How can a small protein grip a surface that mixes glycines, which offer only backbone, with oily side chains and charged groups that are costly to pull out of water? That is the problem posed by this site on cytokinin riboside 5'-monophosphate phosphoribohydrolase from Vagococcus elongatus, approached here with a 63-residue minibinder.

Target sequence: MKRIAVYCGSTVGENPIYGEKALELAEWMTRHQYDLVYGGSKIGLMGILSTRLLTNKREVFGVMPNFLKDKELAQDNLTQLYMVDDMRQRKQKMMDLSDAFLAMPGGLGTLEEIAEAISSSRIGLHRKPSVFFNVDGYYHALESFFDTMTAEGFLDEENRRTVLFSDSLEEIYDFIITYQPPKTGVYDK

Starting binder sequence: MSAKEKIIEILEEKIKETGDPNAKFVLKQLESMDLDDDLIEVFINSLPQKQKVLKSFLKKQLQ

A model of the two together, with the target as the first chain:
């Protein structure tokens, strides 16, 4: 069984391509029998992705903090909605439930969530791949910055390879299925 | 008539009457996506804050 945590925006954004790619991602996940772990909302890119996956009979798991349940507009008919106590527990629960992590376009929350998943891999807390679905170049500046981190010695090559930036779901699929985690965390000899 | 076709018609009428640039932009978004009836309400509720007035108008039209 394979579950992908998807972090993404609470609106559809200002570019039509984002919603189109959320639907394309949903159909790609359906074809590969991937289930969804996400924030639990029924609106935005989150809502588009989750609604299509539920229609396609995939399992969809939401993780939502108790203090946001009335504000985030929880999706209906989720396979399971996990209520947690805070944002830290939300992030940890999403990582624990998932086999891979994917960021679609989103804001600061999306960035924080995928960055924590990447950082957790670096220090050896899990052995799972991370992907930025680089829709229409949305993540180009961040990709450049990850390369700068590597060039300047703040991120080693082995850990840089745990992260893919791609606008191709075919490439993303190949990355996930052939993924080889670092031998051990950054603190091992 | 599908919910998507109904919303397209409403947007086209608003554009014709007022030239509303927000309606033009949302029409372009809507036409580019493969939305079934279940997703039309999700799409309208997902419009960003800049589109708040148009969002409210469209929700009213679907009642």

Every structure here, and every gain, loss or tie, is a computational estimate rather than a measurement. All mutations are in the binder, and each variant is compared with the reference, the best design up to that point.

## Position 43

How does Phe43→Tyr stack up against the starting design on predicted binding? Roughly level, so the reference stays. In helix 3, either ring rests on target Val12, and the added hydroxyl finds no steady partner on the target.

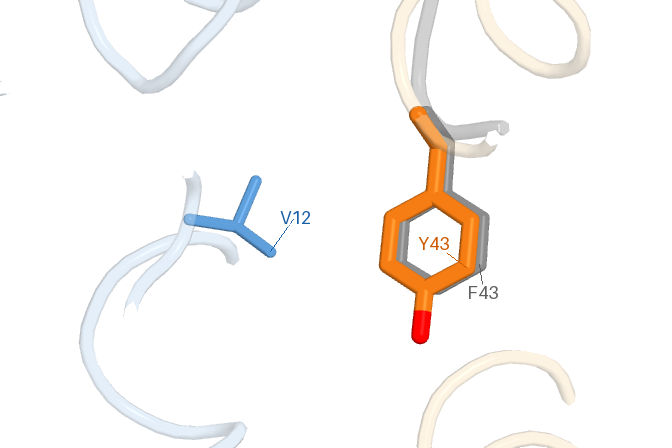
Phe43→Tyr beside target Val12, with the old side chain gray, the new one orange and the target residue blue. Each close-up shows one of several predicted models, with close polar atoms joined by dashes; the text follows the consensus of the predictions, so the two can differ.

## Positions 29 and 30

Is predicted binding lower or higher after Gln29→Asn + Leu30→Ile? Higher, and both mutations carry forward. In helix 2, the shorter Asn29 still touches target Pro16 but gives up a hydrogen bond to the backbone of target Gly13. Position 30 has no steady target contact either way. Binder Phe25 and Pro48 now reach target Asn15 and Glu14, respectively, suggesting a closer fit, though neither mutation can be credited alone.

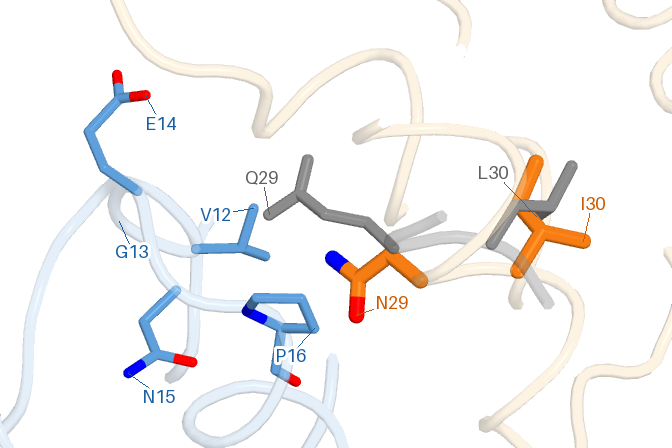
Gln29→Asn + Leu30→Ile, with target Val12 through Pro16.

## Position 25

Is Phe25→Lys deleterious to modelled binding? No, it is advantageous, and it joins the reference. The helix 2 phenylalanine lies against target Glu14, Asn15 and Pro16, whereas lysine forms a salt bridge with Glu14. Pairing that charge apparently outweighs the lost packing, including that of binder Pro48 against the same glutamate.

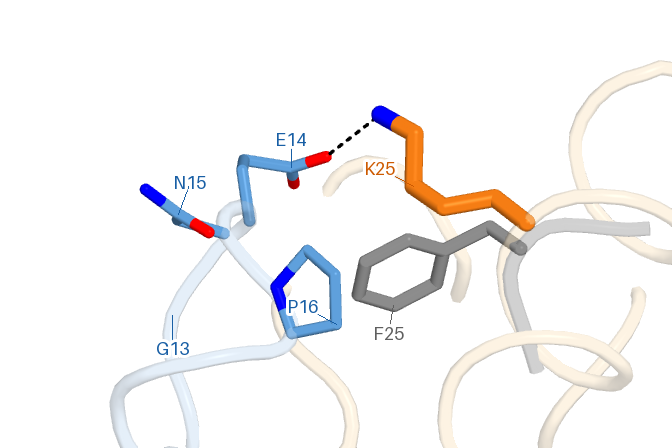
Phe25→Lys, with target Gly13 through Pro16.

## Position 51

Would Gln51→Arg help or hurt the predicted interaction? Hurt, so Gln51 stays. This loop glutamine only grazes target Glu14. In the variant, Arg51 and binder Lys50 both form salt bridges with it, while binder Lys25 loses its own. The positive charges may be competing for one carboxylate.

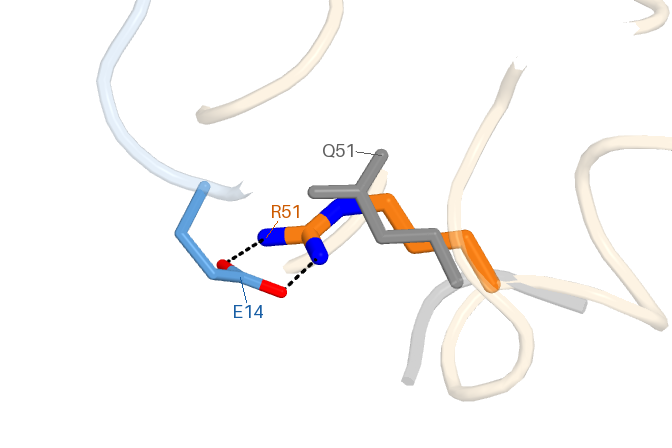
Gln51→Arg, with target Glu14.

## Leucine at 29

Is Asn29→Leu worth pursuing? No, it is predicted to bind worse and is dropped. Both side chains touch target Pro16, but the salt bridge from binder Lys25 to target Glu14 disappears. Leucine may disturb that neighboring pair while adding no partner of its own.

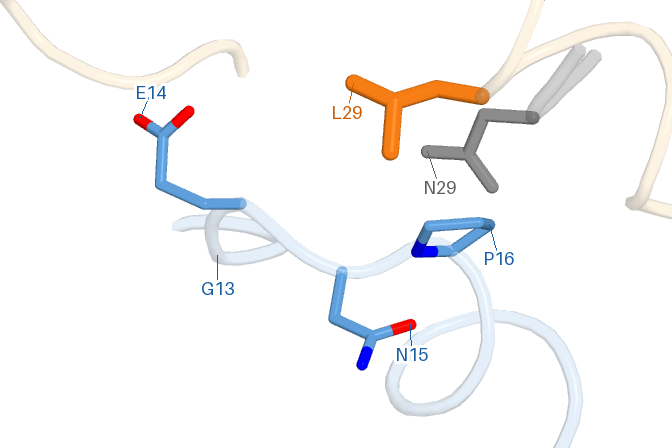
Asn29→Leu, with target Gly13 through Pro16.

## Methionine at 29

How does Asn29→Met compare with the reference on computed binding? It comes out ahead and takes its place. Methionine keeps the contact with target Pro16 and extends to Glu14, plausibly because its chain is long, unbranched and flexible. Elsewhere, binder Met33 gains contact with target Ile48, while binder Ser32 loses its hydrogen bond and packing with target Glu20.

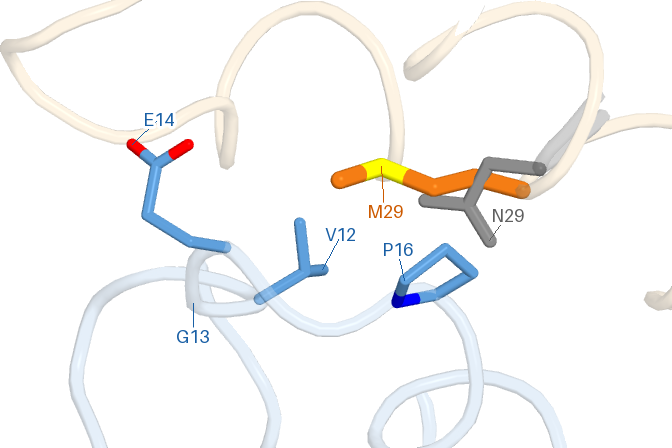
Asn29→Met, with target Val12, Gly13, Glu14 and Pro16.

## Position 51 alongside Met29

With Met29 in place, is expected binding lower or higher after Gln51→Arg? Lower, and the reference holds. Gln51 now hydrogen-bonds to target Glu14, and arginine converts this into a salt bridge. Binder Lys25 exchanges its own bridge for a hydrogen bond to the glutamate's backbone, again suggesting competition. Binder Pro48 also leaves target Thr11.

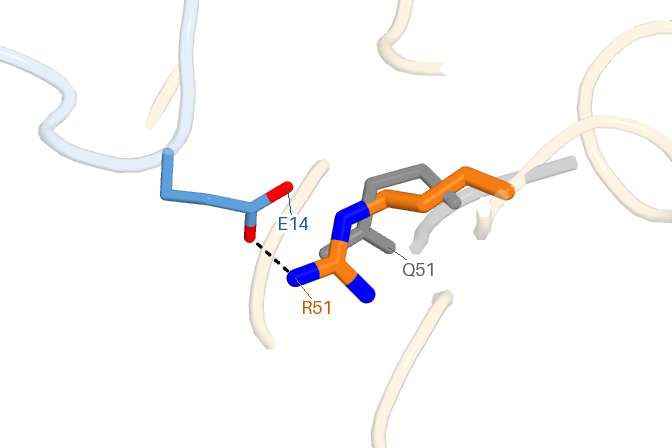
Gln51→Arg, shown beside target Glu14.

## Position 31

Is Glu31→Lys deleterious to predicted binding? No, it is neutral, and Glu31 remains. Neither residue at this helix 2 position steadily touches the target, which probably explains why the charge reversal is tolerated.

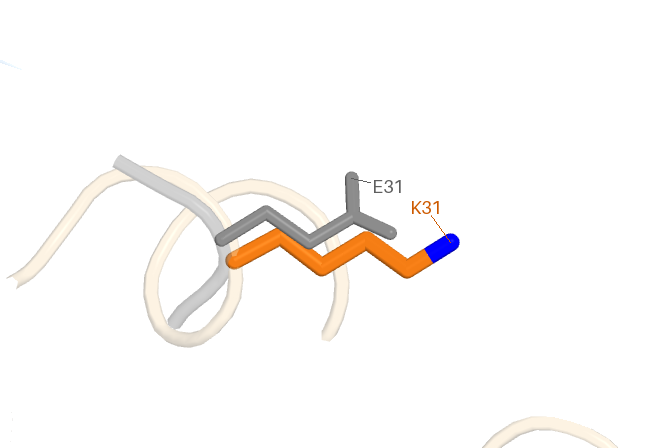
Glu31→Lys, with no target residue close enough to draw.

## Position 54

Would Leu54→Ile help or hurt the modelled interaction? Help, making this the new reference. Neither isomer, in helix 4, has a lasting target contact. Binder Ser32 regains packing against target Glu20 as binder Met33 loses it, and binder Phe43 leaves target Val12. These shifts do not clearly explain the gain.

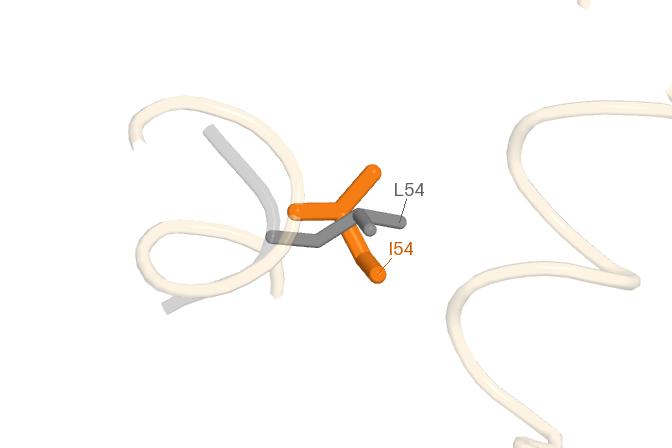
Leu54→Ile, with no target residue near enough to appear.

## Positions 39 and 50

Is Leu39→Glu + Lys50→Tyr worth pursuing? No, it is predicted to bind far worse and is discarded. In the reference, Leu39 in helix 3 sits against target Ile48 and Thr51, and loop residue Lys50 lies against target Glu14. The variant cannot be placed reliably on the target, so its contacts are unknown. Forcing a carboxylate onto a largely nonpolar patch is a plausible cause, but the tyrosine may contribute too.

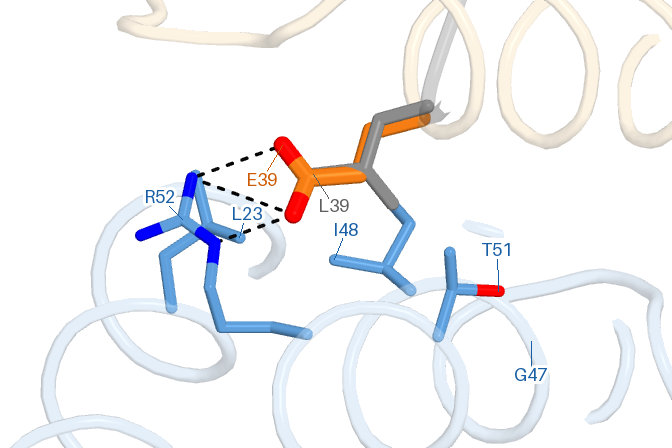
Leu39→Glu, with target Leu23, Gly47, Ile48, Thr51 and Arg52.

## Asparagine at 34

How does Asp34→Asn stack up on predicted binding? Behind the reference, which keeps Asp34. This loop aspartate holds target Arg52 through both a backbone hydrogen bond and a salt bridge. Asparagine, similar in size but uncharged, keeps no steady target contact, suggesting that the charge helps anchor the loop. Binder Met29 also loses touch with target Glu14.

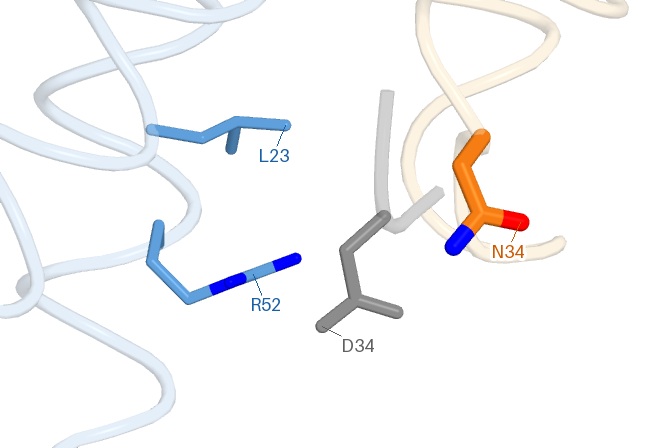
Asp34→Asn, with target Leu23 and Arg52.

## Position 29 revisited

Is computed binding lower or higher after Met29→Leu? Lower, so methionine stays. Leucine touches target Pro16 but not Glu14, and binder Lys28, Ser32 and Met33 lose packing against target Pro16, Glu20 and Ile48, respectively. Since leucine also trails asparagine here, shape seems to matter more than hydrophobicity alone.

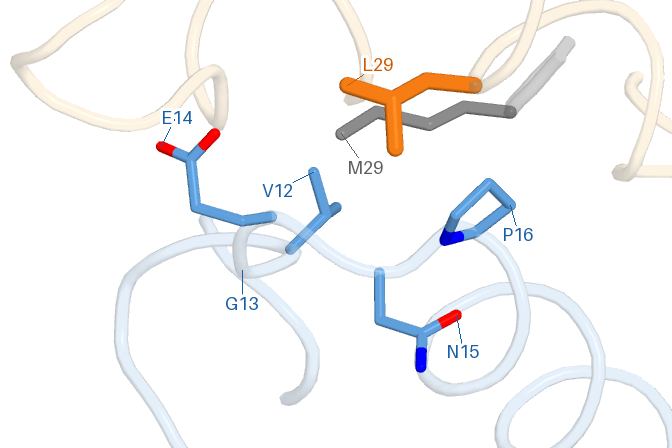
Met29→Leu, with target Val12 through Pro16.

## Position 22

Is Asn22→Asp deleterious to modelled binding? No, it is neutral, and the reference is unchanged. Neither the amide nor the acid at this helix 2 position engages the target steadily, so the new charge probably has little to act on.

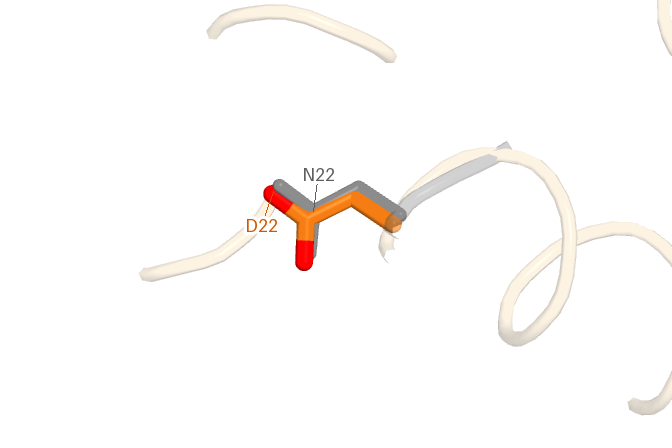
Asn22→Asp, with no target residue within drawing range.

## Position 28

Would Lys28→Met help or hurt the predicted interaction? Neither, really, and Lys28 stays. Both side chains lean from helix 2 onto target Pro16. Lysine's hydrocarbon stem presumably serves about as well as methionine against the proline ring.

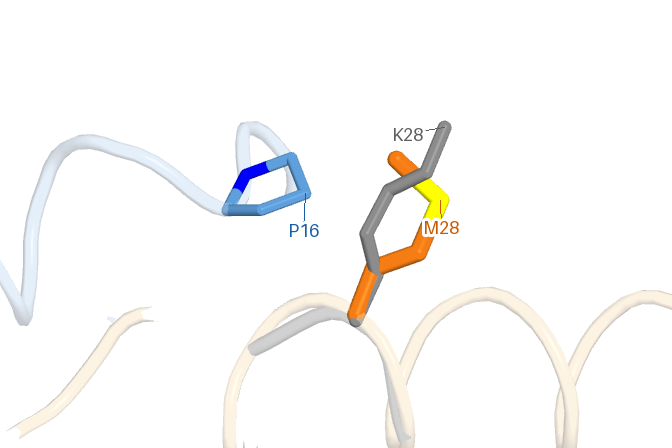
Lys28→Met, with target Pro16.

## Positions 29 and 51

Is Met29→Asn + Gln51→Arg worth pursuing? No, it is expected to bind worse and is set aside. Position 29 keeps target Pro16 but loses Glu14, while position 51 trades its hydrogen bond to that glutamate for a salt bridge. Binder Lys25 again loses its bridge, and binder Ser32 loses contacts with target Pro16 and Glu20. Earlier single mutations favor both Met29 and Gln51, so each change may contribute.

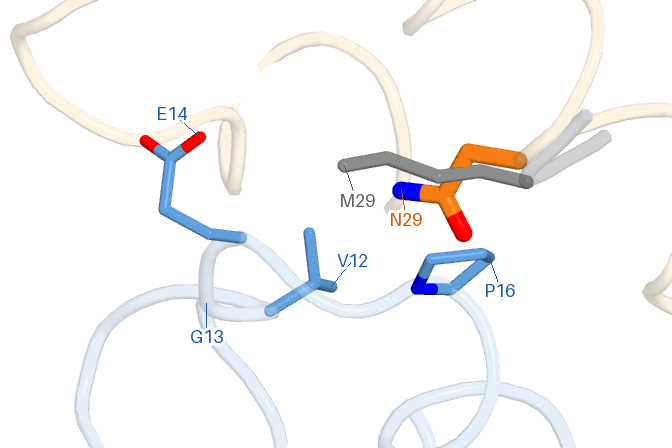
Met29→Asn, with target Val12, Gly13, Glu14 and Pro16.

## Valine at 34

Where does Asp34→Val stand on computed binding? Behind the reference, so it is not kept. Valine preserves the backbone hydrogen bond to target Arg52 but cannot form the salt bridge. Together with the asparagine result, this points to the negative charge as the useful feature.

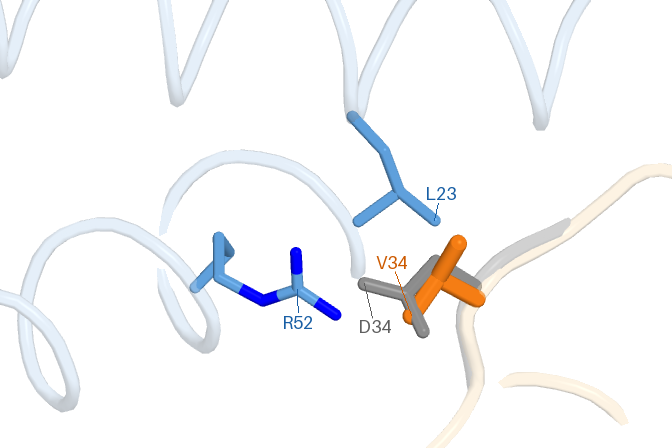
Asp34→Val, with target Leu23 and Arg52.

## Position 47

Is predicted binding lower or higher after Leu47→Ile? Lower, and Leu47 remains. This loop leucine only brushes target Thr11 and Val12. Isoleucine makes no steady target contact, and neighboring Pro48 slips off target Glu14. Branching closer to the backbone may alter how the loop sits.

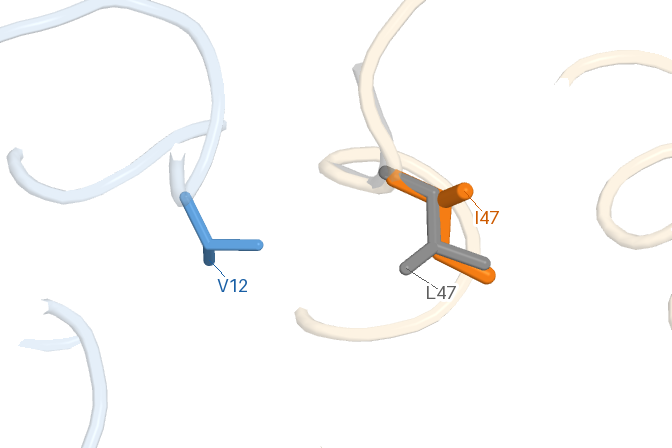
Leu47→Ile, with target Val12.

## Positions 34 and 46

Is Asp34→Trp + Ser46→Asn deleterious to predicted binding? Yes, severely, and the reference stands. Ser46, in helix 3, shares a backbone-to-backbone hydrogen bond with target Val12 and nestles against target Gly44, hydrogen-bonding to its backbone. No dependable arrangement of the variant complex emerges. Tryptophan cannot replace the salt bridge from Asp34 to target Arg52, and asparagine may crowd the glycine, but their effects cannot be separated.

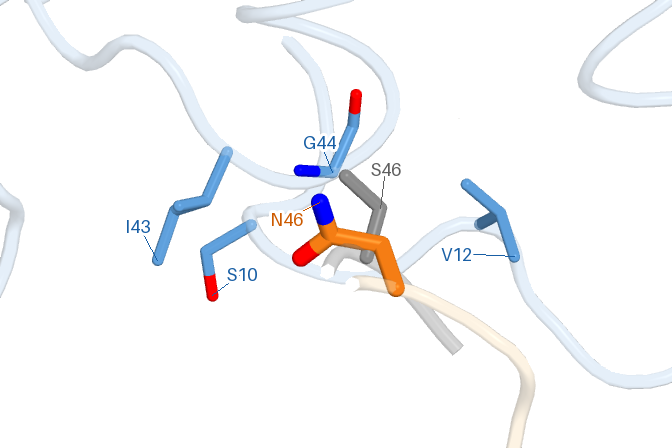
Ser46→Asn, with target Ser10, Val12, Ile43 and Gly44.

## The resulting design

The best design overall is the reference established by Leu54→Ile. It carries Phe25→Lys + Gln29→Met + Leu30→Ile + Leu54→Ile and is predicted to bind far better than the start, with a confidently modelled interface.

Final binder sequence: MSAKEKIIEILEEKIKETGDPNAKKVLKMIESMDLDDDLIEVFINSLPQKQKVIKSFLKKQLQ

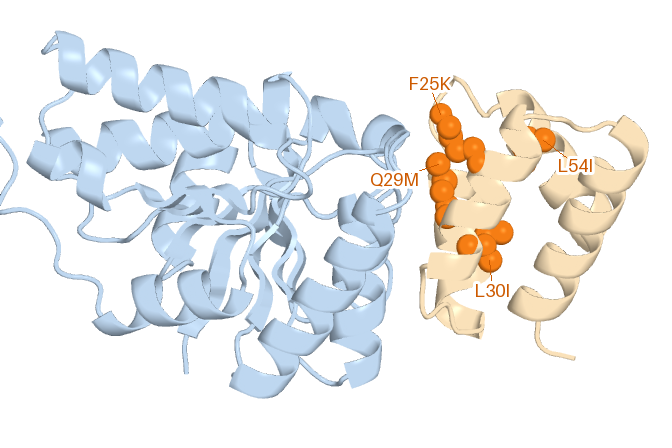
The whole final complex, with the target pale blue, the binder pale orange and side chains that differ from the start as orange spheres.

## What this target wants

Along the target loop bearing Glu14 and Pro16, the predictions favor a binder with Lys25 to pair with the glutamate, flexible Met29 to span both residues, and neutral Gln51 to supply a hydrogen bond. Lysine or methionine serves at binder position 28. Against the target's helices, they favor negatively charged Asp34 facing target Arg52, and the best model retains nonpolar Met33, Leu39 and Val42 around target Ile48. It also retains small, polar Ser46 against the target backbone, followed by Leu47 and Pro48. Binder positions 39 and 46 are tested only in double mutants, and the case for 33, 42 and 48 rests on contacts alone.

In the binder, the predictions disfavor leucine at 29, uncharged replacements at 34, isoleucine at 47 and arginine at 51, whose salt bridge comes each time with the loss of the one from Lys25. They weigh most heavily against Leu39→Glu + Lys50→Tyr and Asp34→Trp + Ser46→Asn. Away from the interface, they are indifferent to the charge changes at 22 and 31 but favor isoleucine at 54, so even a position without a steady target contact can matter.